# Side-chain edits in a minibinder against (d)CMP kinase

A tyrosine, set beside a histidine in a helix, is the most distinctive residue of the surface considered here on (d)CMP kinase from Bacteroidota. The binder is a 67-residue design with two helices. All structures and outcomes below are computed predictions, and none has been measured.

Target sequence: MKFHNCKIAITGDLGSGKSTVAQILSGKLGFEIVSTGRIQRQMAERMGLSTLELNQLAEKDPSIDEQIDSIFKSLNEDPNNYIIDSRLAWHFVPSSFKVYLTVDPRTAARRILSDPGRKSEGYHSDAEALALLQARKNSENERFKAIYGVDCADLNNYDLVIDTTDKSPQQVAEIIIQELLKRC

Starting binder: SSSSEEAEGEIDEIFEPMDDLYSDFLREMAQARKKGDHKKAKRATAQYNREQNLLYPLLFKVVEEAQ

A model of the two together, with the target as the first chain:
């Protein structure tokens, strides 16, 4: 099946496997992944800044965030196919198929703490690391409410909500593809 | 590392009470989404987020005191 002008916005709970699912979808569908982190790195490179320097500049200059938002909004008019890995993609790209991945918090904790990319003893307490990550996510959600008037945690925002607790990333990607095919 | 098995046990004990809350939240959300009941969906989301937000700071404290 050939897709045209198809945007998949993917977000989800910490530990839901969102990034892995996005990579599998990209490989299966041939869609390019667009993420906030990728845009930030590209912007920093163009400005001759490190990522840290860009973040510091963004604290003083609201036009940085506005430029990032504008890039996501431009995807509505881009006829190419994308997987958009951003917590606000559902809001900025209303044309997208909006997917939210949920996960049971206990399972999420196990997935995050077993990540081989972390040194296994990196923090004194793995539960402390999880608490800090969740606090940061909550702080971001409150900021988004204040700035954009939206609640990213409201699952009514999304077209498809998938519980990933007992599913592999490959199974999750297949569900998304089957739901896409129903809409074509 | 042997510390990863201890962390898994700690995680199980701390998060086990959340299992029912997560299941209940998903069930309530599925009902609300099927019926288009936006008020119910918003209440379910707010309640679940509140319970999560209470848990994670306590987790941080409990782990610090155990270390």
């Amino acid at each position: 099946m050939k897709f045209h002008n198809c945007k998949i916005a993917i977000t989800g709970d910490l530990g839901s496997g969102k990034s892995t699912v996005a990579q599998i979808l990209s490989g299966k569908l041939g869609f390019e992944i667009v993420s906030t982190g990728r845009i930030q790195r590209q912007m920093a490179e163009r400005m001759g800044l490190s990522t840290l320097e860009l973040n510091q500049l963004a604290e003083k200059d609201p036009s940085i965030d506005e430029q990032i938002d504008s890039i996501f909004k431009s995807l509505n008019e881009d006829p190419n196919n994308y997987i958009i890995d951003s917590r606000l993609a559902w809001h900025f790209v209303p044309s997208s198929f909006k997917v939210y991945l949920t996960v049971d918090p206990r399972t999420a904790a196990r997935r995050i703490l077993s990540d081989p990319g972390r040194k296994s003893e990196g923090y004194h307490s793995d539960a402390e690391a999880l608490a800090l990550l969740q606090a940061r996510k909550n702080s971001e959600n409150e900021r988004f409410k204040a700035i954009y008037g939206v609640d990213c945690a409201d699952l009514n925002n999304y077209d498809l909500v998938i519980d990933t607790t007992d599913k592999s990333p490959q199974q999750v990607a297949e569900i998304i593809i089957q739901e896409l095919l129903k809409r074509c | 590392s042997s510390s990863s098995e201890e962390a898994e046990g700690e995680i199980d004990e701390i998060f086990e009470p959340m299992d029912d809350l997560y299941s209940d939240f998903l069930r309530e959300m599925a009902q609300a989404r099927k019926k288009g009941d936006h008020k119910k969906a918003k209440r379910a989301t707010a309640q679940y987020n509140r319970e999560q937000n209470l848990l994670y700071p306590l987790l941080f404290k409990v782990v610090e005191e155990a270390q």

Each mutant is built from, and compared with, the best design so far, called the parent. The starting design has no reliably predicted position on the target.

## 1. E8D/V63F/E64Q

The change E8D/V63F/E64Q loosens the binder's predicted hold on the target. It shortens an acid in helix 1, and adds a ring and removes a charge in helix 2. Neither design docks convincingly, so contacts cannot explain the decline.

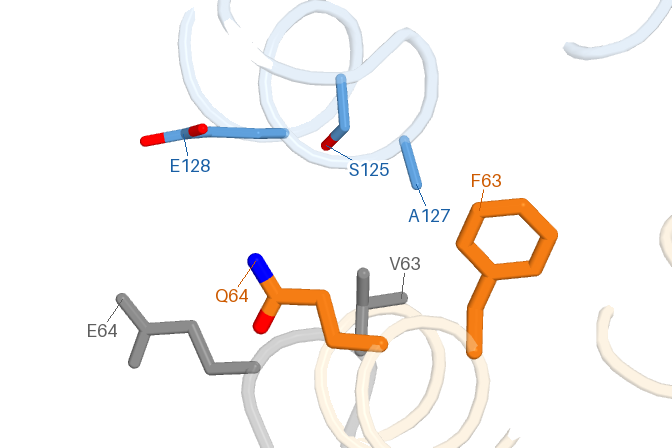
V63F and E64Q near target Ser125, Ala127 and Glu128, with old side chains gray, new ones orange and target residues blue. These views use one predicted model apiece and draw its polar contacts as dashes; the discussion ignores those that don't recur across predictions.

## 2. E8S/F15D

The computed binding verdict on E8S/F15D is unfavorable. Helix 1 trades an acid for serine and an aromatic ring for an acid. Losing nonpolar surface may hurt, but the placement remains too uncertain to tell.

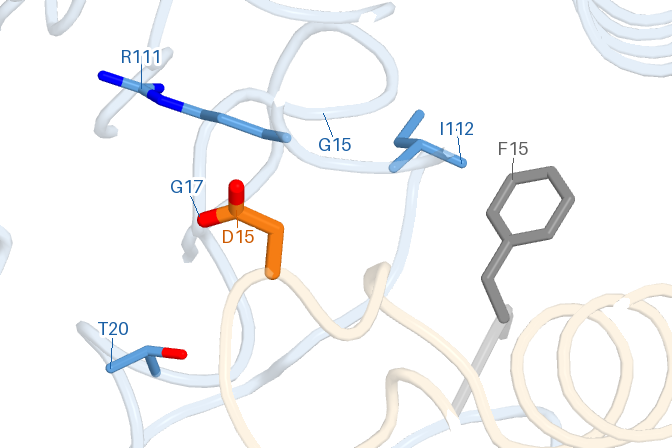
F15D near target Gly15, Thr20 and Arg111, with the old binder laid onto the new pose.

## 3. Y22F/L59I/Q67L

The Y22F/L59I/Q67L mutant is expected to bind less avidly than the parent. It removes a hydroxyl from helix 1, reshapes a helix 2 side chain and makes the terminal residue nonpolar, without yielding a defined interface.

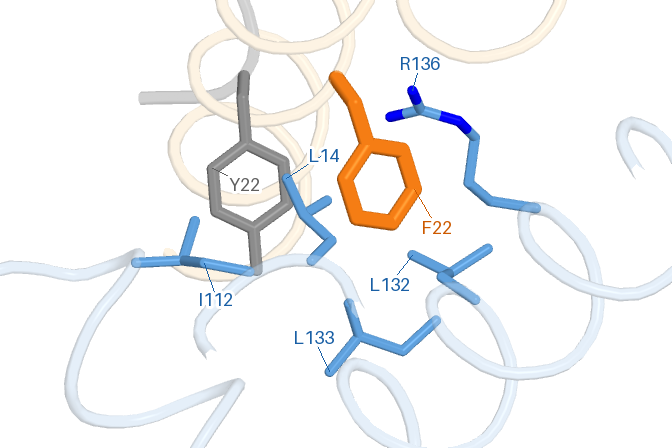
Y22F near target Leu14, Ile112 and Leu133, with the old binder laid onto the new pose.

## 4. D12G/F25L/Y56M

The predicted affinity conferred by D12G/F25L/Y56M trails that of the parent. Glycine tends to weaken helices, and each helix also loses a ring, but no dependable contacts are available to test either explanation.

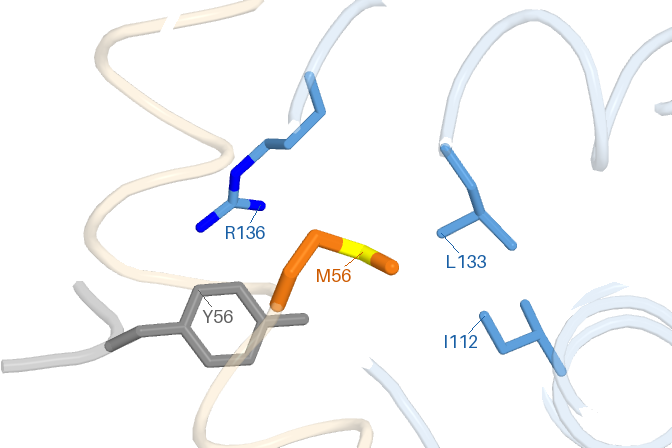
Y56M near target Ile112, Leu133 and Arg136, with the old binder laid onto the new pose.

## 5. Y22F/F60L/E64L

Judged against the parent, the modelled hold of Y22F/F60L/E64L is looser. Helix 1 again loses its hydroxyl, while helix 2 exchanges a ring and an acid for leucines. The placement is unresolved, and the starting design remains the parent.

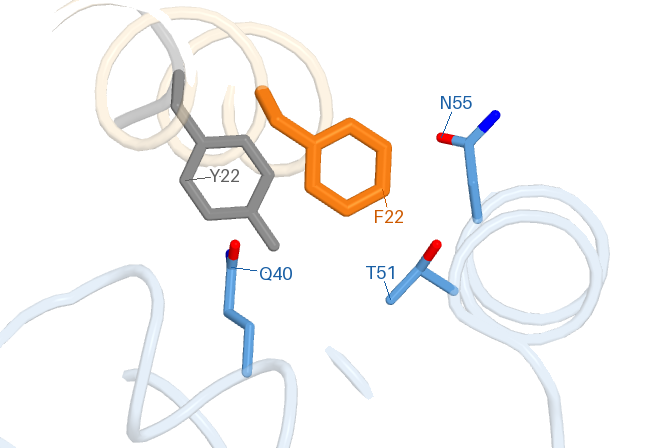
Y22F near target Gln40, Thr51 and Asn55, with the old binder laid onto the new pose.

## 6. D19S/T45S

The change D19S/T45S makes the predicted hold far tighter, and this mutant becomes the parent. A defined pose now emerges. Ser19 in helix 1 hydrogen-bonds to target Asp104, which the original aspartate would probably repel. Ser45 in helix 2 lies against target Asp154 and Leu155, bonding to the latter's backbone, where threonine's extra methyl may not fit. Neither edit can be credited alone.

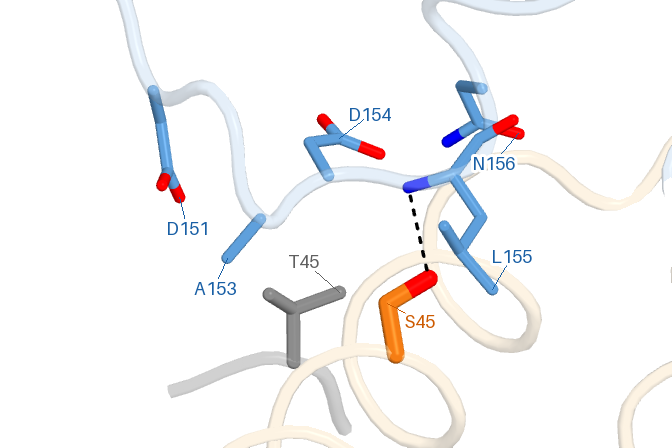
T45S beside target Ala153, Asp154, Leu155 and Asn156.

## 7. E8V/R33Q

The computed binding verdict on E8V/R33Q is essentially steady, and the parent is retained. In helix 1, Val8 rests on target Tyr123, replacing a salt bridge to target Arg110, while Gln33 loses arginine's bond to the target's Asp159 backbone. The binder shifts, bringing its Ile11 and Asp12 to target Tyr123 but giving up other contacts. Gains and losses appear to cancel.

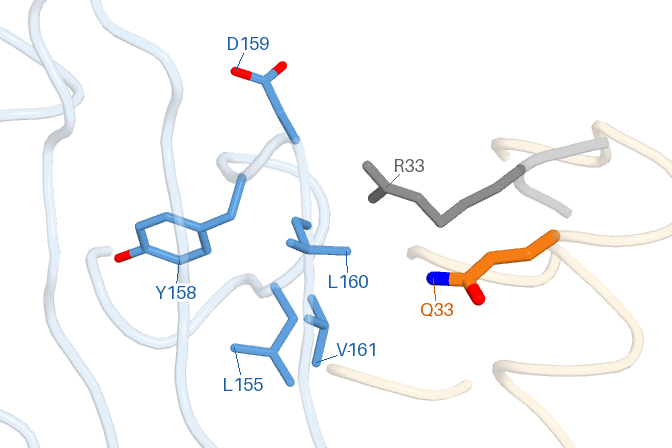
R33Q near target Tyr158, Asp159 and Val161.

## 8. F25Y/Y48R/N49L

The F25Y/Y48R/N49L mutant is expected to bind far less avidly than the parent. Phe25 in helix 1 covers target Thr102 and Leu155, whereas the more polar tyrosine finds no lasting partner. In helix 2, Arg48 pairs with target Asp13 and touches Leu155, but forfeits tyrosine's contacts with target Thr102 and Val103. Leu49 still meets target Ala153. Binder Arg33 and His38 also lose hydrogen bonds, and the new salt bridge evidently cannot compensate.

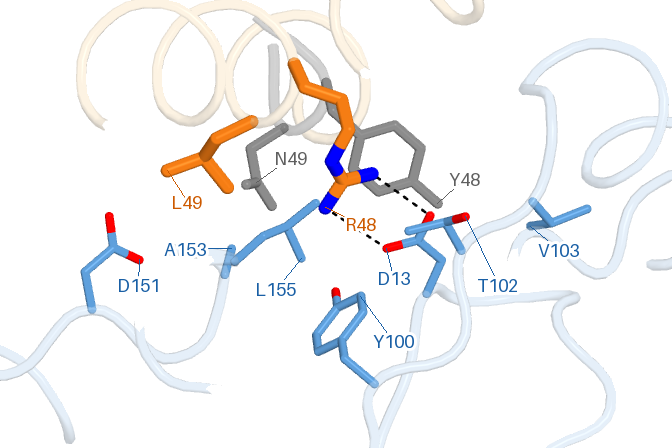
Y48R and N49L among target Asp13, Thr102, Val103, Ala153 and Leu155.

## 9. Y22T/S45I

The predicted affinity conferred by Y22T/S45I falls far below the parent's, and the defined pose disappears. Tyr22 in helix 1 lies along the target from Thr102 to Pro105, hydrogen-bonding to Thr102, Asp163 and the Val103 backbone. Threonine is probably too short to do this. Ile45 lacks serine's hydroxyl and is branched like the original threonine. Either edit could be responsible.

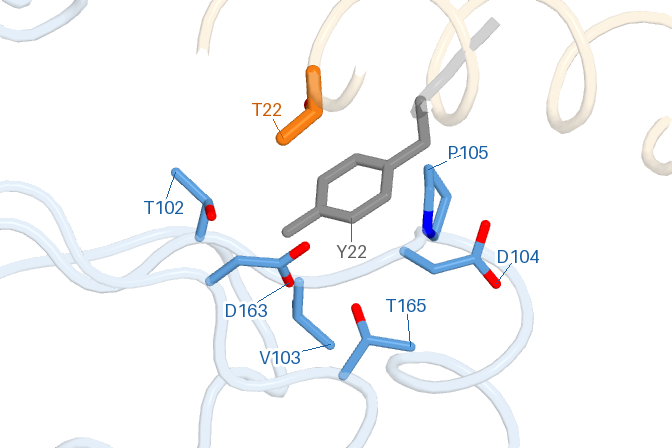
Y22T beside target Thr102, Val103, Asp104, Pro105 and Asp163.

## 10. L26M/Q67R

Judged against the parent, the modelled hold of L26M/Q67R is firmer, and both edits are carried forward. Leu26 in helix 1 touches target Asp163, while the longer, flexible methionine also reaches Thr102. At the terminus, arginine forms a salt bridge with target Glu128, where glutamine has no regular partner. Binder Glu8 and Ile11 also settle on target Tyr123, although contacts with target Ala109 and Arg110 lapse.

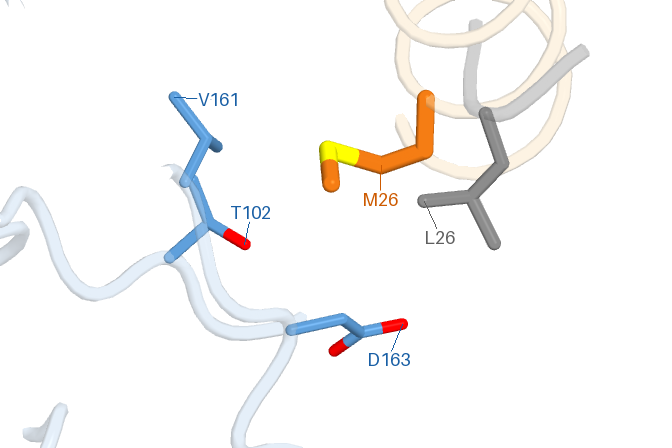
L26M near target Thr102, Val161 and Asp163.

## 11. D12Y/F15Q

The change D12Y/F15Q leaves the predicted hold far looser. In helix 1, Asp12 hydrogen-bonds to target Tyr123, whereas tyrosine merely grazes target Arg106. Phe15 nestles among target Pro105, Arg106, Tyr123, Ala127 and Leu130, but glutamine keeps only Arg106. Nearby binder residues also leave target Tyr123 and His124, suggesting that this end of the helix has lost its nonpolar anchor.

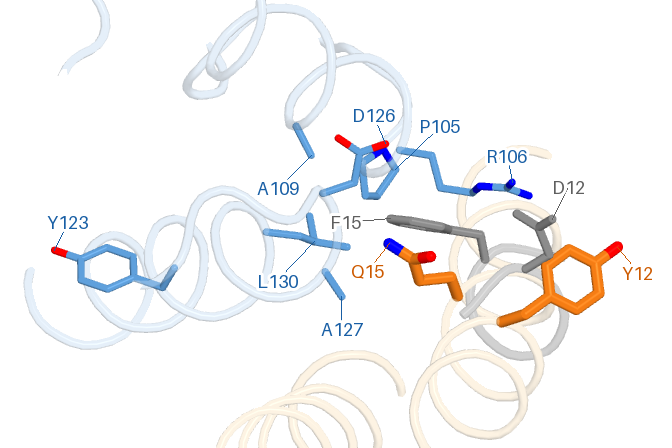
F15Q and D12Y near target Pro105, Arg106, Tyr123 and Leu130.

## 12. I11E/Y22T/R67K

The computed binding verdict on I11E/Y22T/R67K is much worse, with no reliable pose remaining. Glutamate puts a charge where Ile11 in helix 1 covers target Tyr123, His124 and Ala127. Lysine keeps the charge that pairs with target Glu128, though with less reach. Both Y22T mutants lose their pose, which implicates that edit without isolating it.

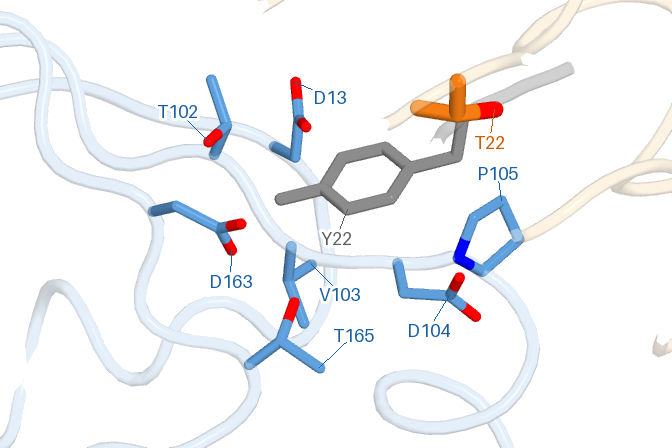
Y22T near target Thr102, Pro105, Asp163 and Thr165.

## 13. Y56F/R67W

The Y56F/R67W mutant is expected to bind much less avidly than the parent. Tyr56 in helix 2 touches target Leu130 and Gln134, but phenylalanine retains only Gln134. Trp67 leans on target His124 and cannot form the salt bridge to Glu128. Binder Asp12 also parts from target Tyr123, so the loss may reflect wider loosening.

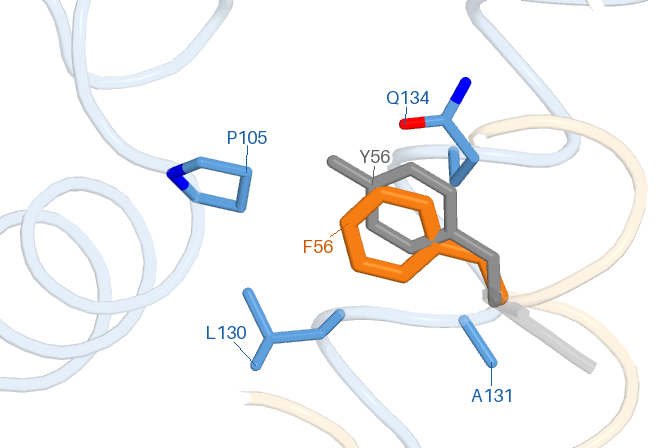
Y56F near target Leu130, Ala131 and Gln134.

## 14. R33M/K42H/F60L

The predicted affinity conferred by R33M/K42H/F60L exceeds that of the parent, which this mutant replaces. Met33 in helix 1 gives up arginine's bonds to the target backbone but lies on target Leu160 and Val161, a nonpolar match. In helix 2, His42 keeps lysine's contact with target Asp154 and adds a hydrogen bond. Leu60 trades target Glu128 for Ala131 while keeping Leu132. Each could contribute to the gain.

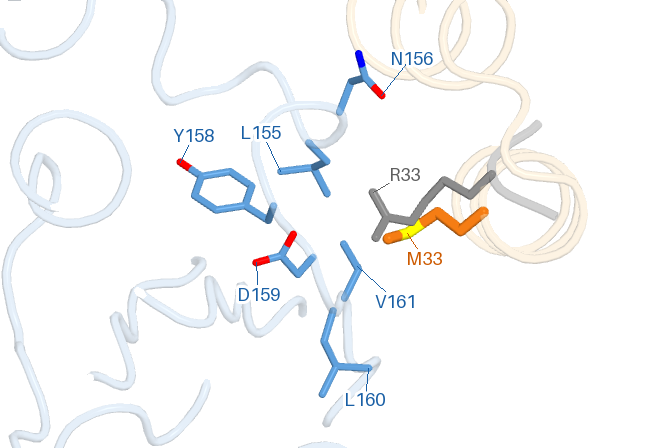
R33M near target Asp159, Leu160 and Val161.

## 15. M18Y/S19A/F25D

Judged against the parent, the modelled hold of M18Y/S19A/F25D is far looser. All three helix 1 positions lose their partners. Tyr18 abandons methionine's contact with target Pro105, Ala19 has no hydroxyl for target Asp104, and charged Asp25 is ill-suited to target Leu155. The binder shifts, and its Ile11 leaves target Tyr123 and His124.

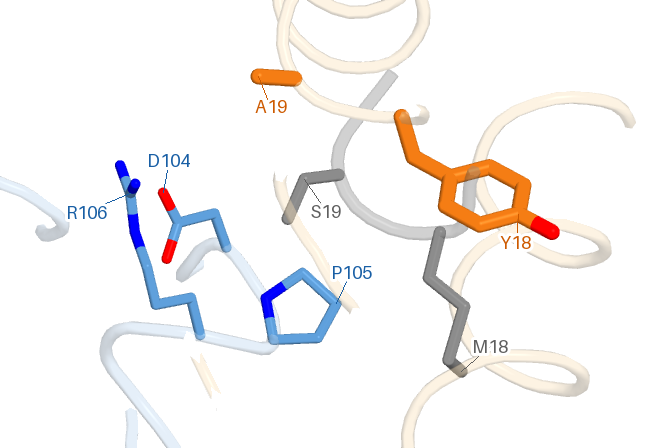
S19A and M18Y near target Asp104, Pro105 and Arg106.

## What the predictions favor

The best design is mutant 14, which carries D19S/L26M/R33M/K42H/T45S/F60L/Q67R. It has a well-defined modelled interface and is predicted to bind far better than the starting design.

Final binder: SSSSEEAEGEIDEIFEPMSDLYSDFMREMAQAMKKGDHKKAHRASAQYNREQNLLYPLLLKVVEEAR

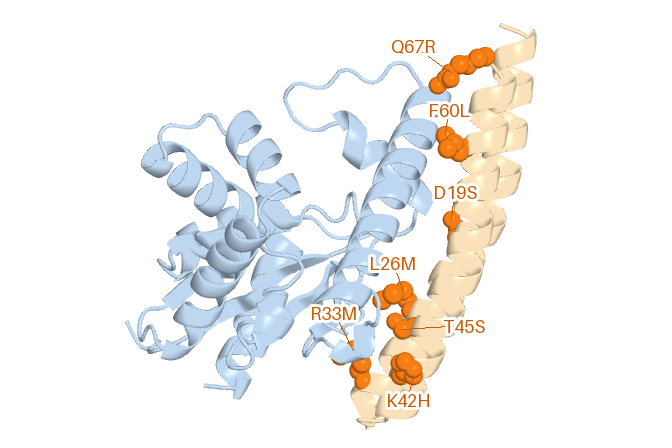
The final complex, with the target pale blue, the binder pale orange and side chains that differ from the start as orange spheres.

Because edits always come in groups, preferences at single positions are inferences. Along helix 1, the predictions favor nonpolar Ile11 and Phe15 against the target surface around Tyr123 and Ala127, with Asp12 bonding to target Tyr123 and Arg106. Tyr22 supplies both a ring and hydrogen bonds at target Thr102 and Asp163. Binder Met18, Phe25, Met26 and Met33 extend the packing over target Pro105, Leu155, Thr102 and Val161, respectively.

Small hydroxyl-bearing residues suit binder position 19, facing target Asp104, and position 45, where serine meets the target's Ala153 and Leu155 backbone. Further support comes from His42 at target Asp154, Tyr56 and Leu60 around target Ala131, and Arg67 at target Glu128.

The predictions argue against an acid at binder position 19, branched side chains at 45, polar replacements at 11, 15 or 25, shortening Tyr22, and removing the positive charge at 67.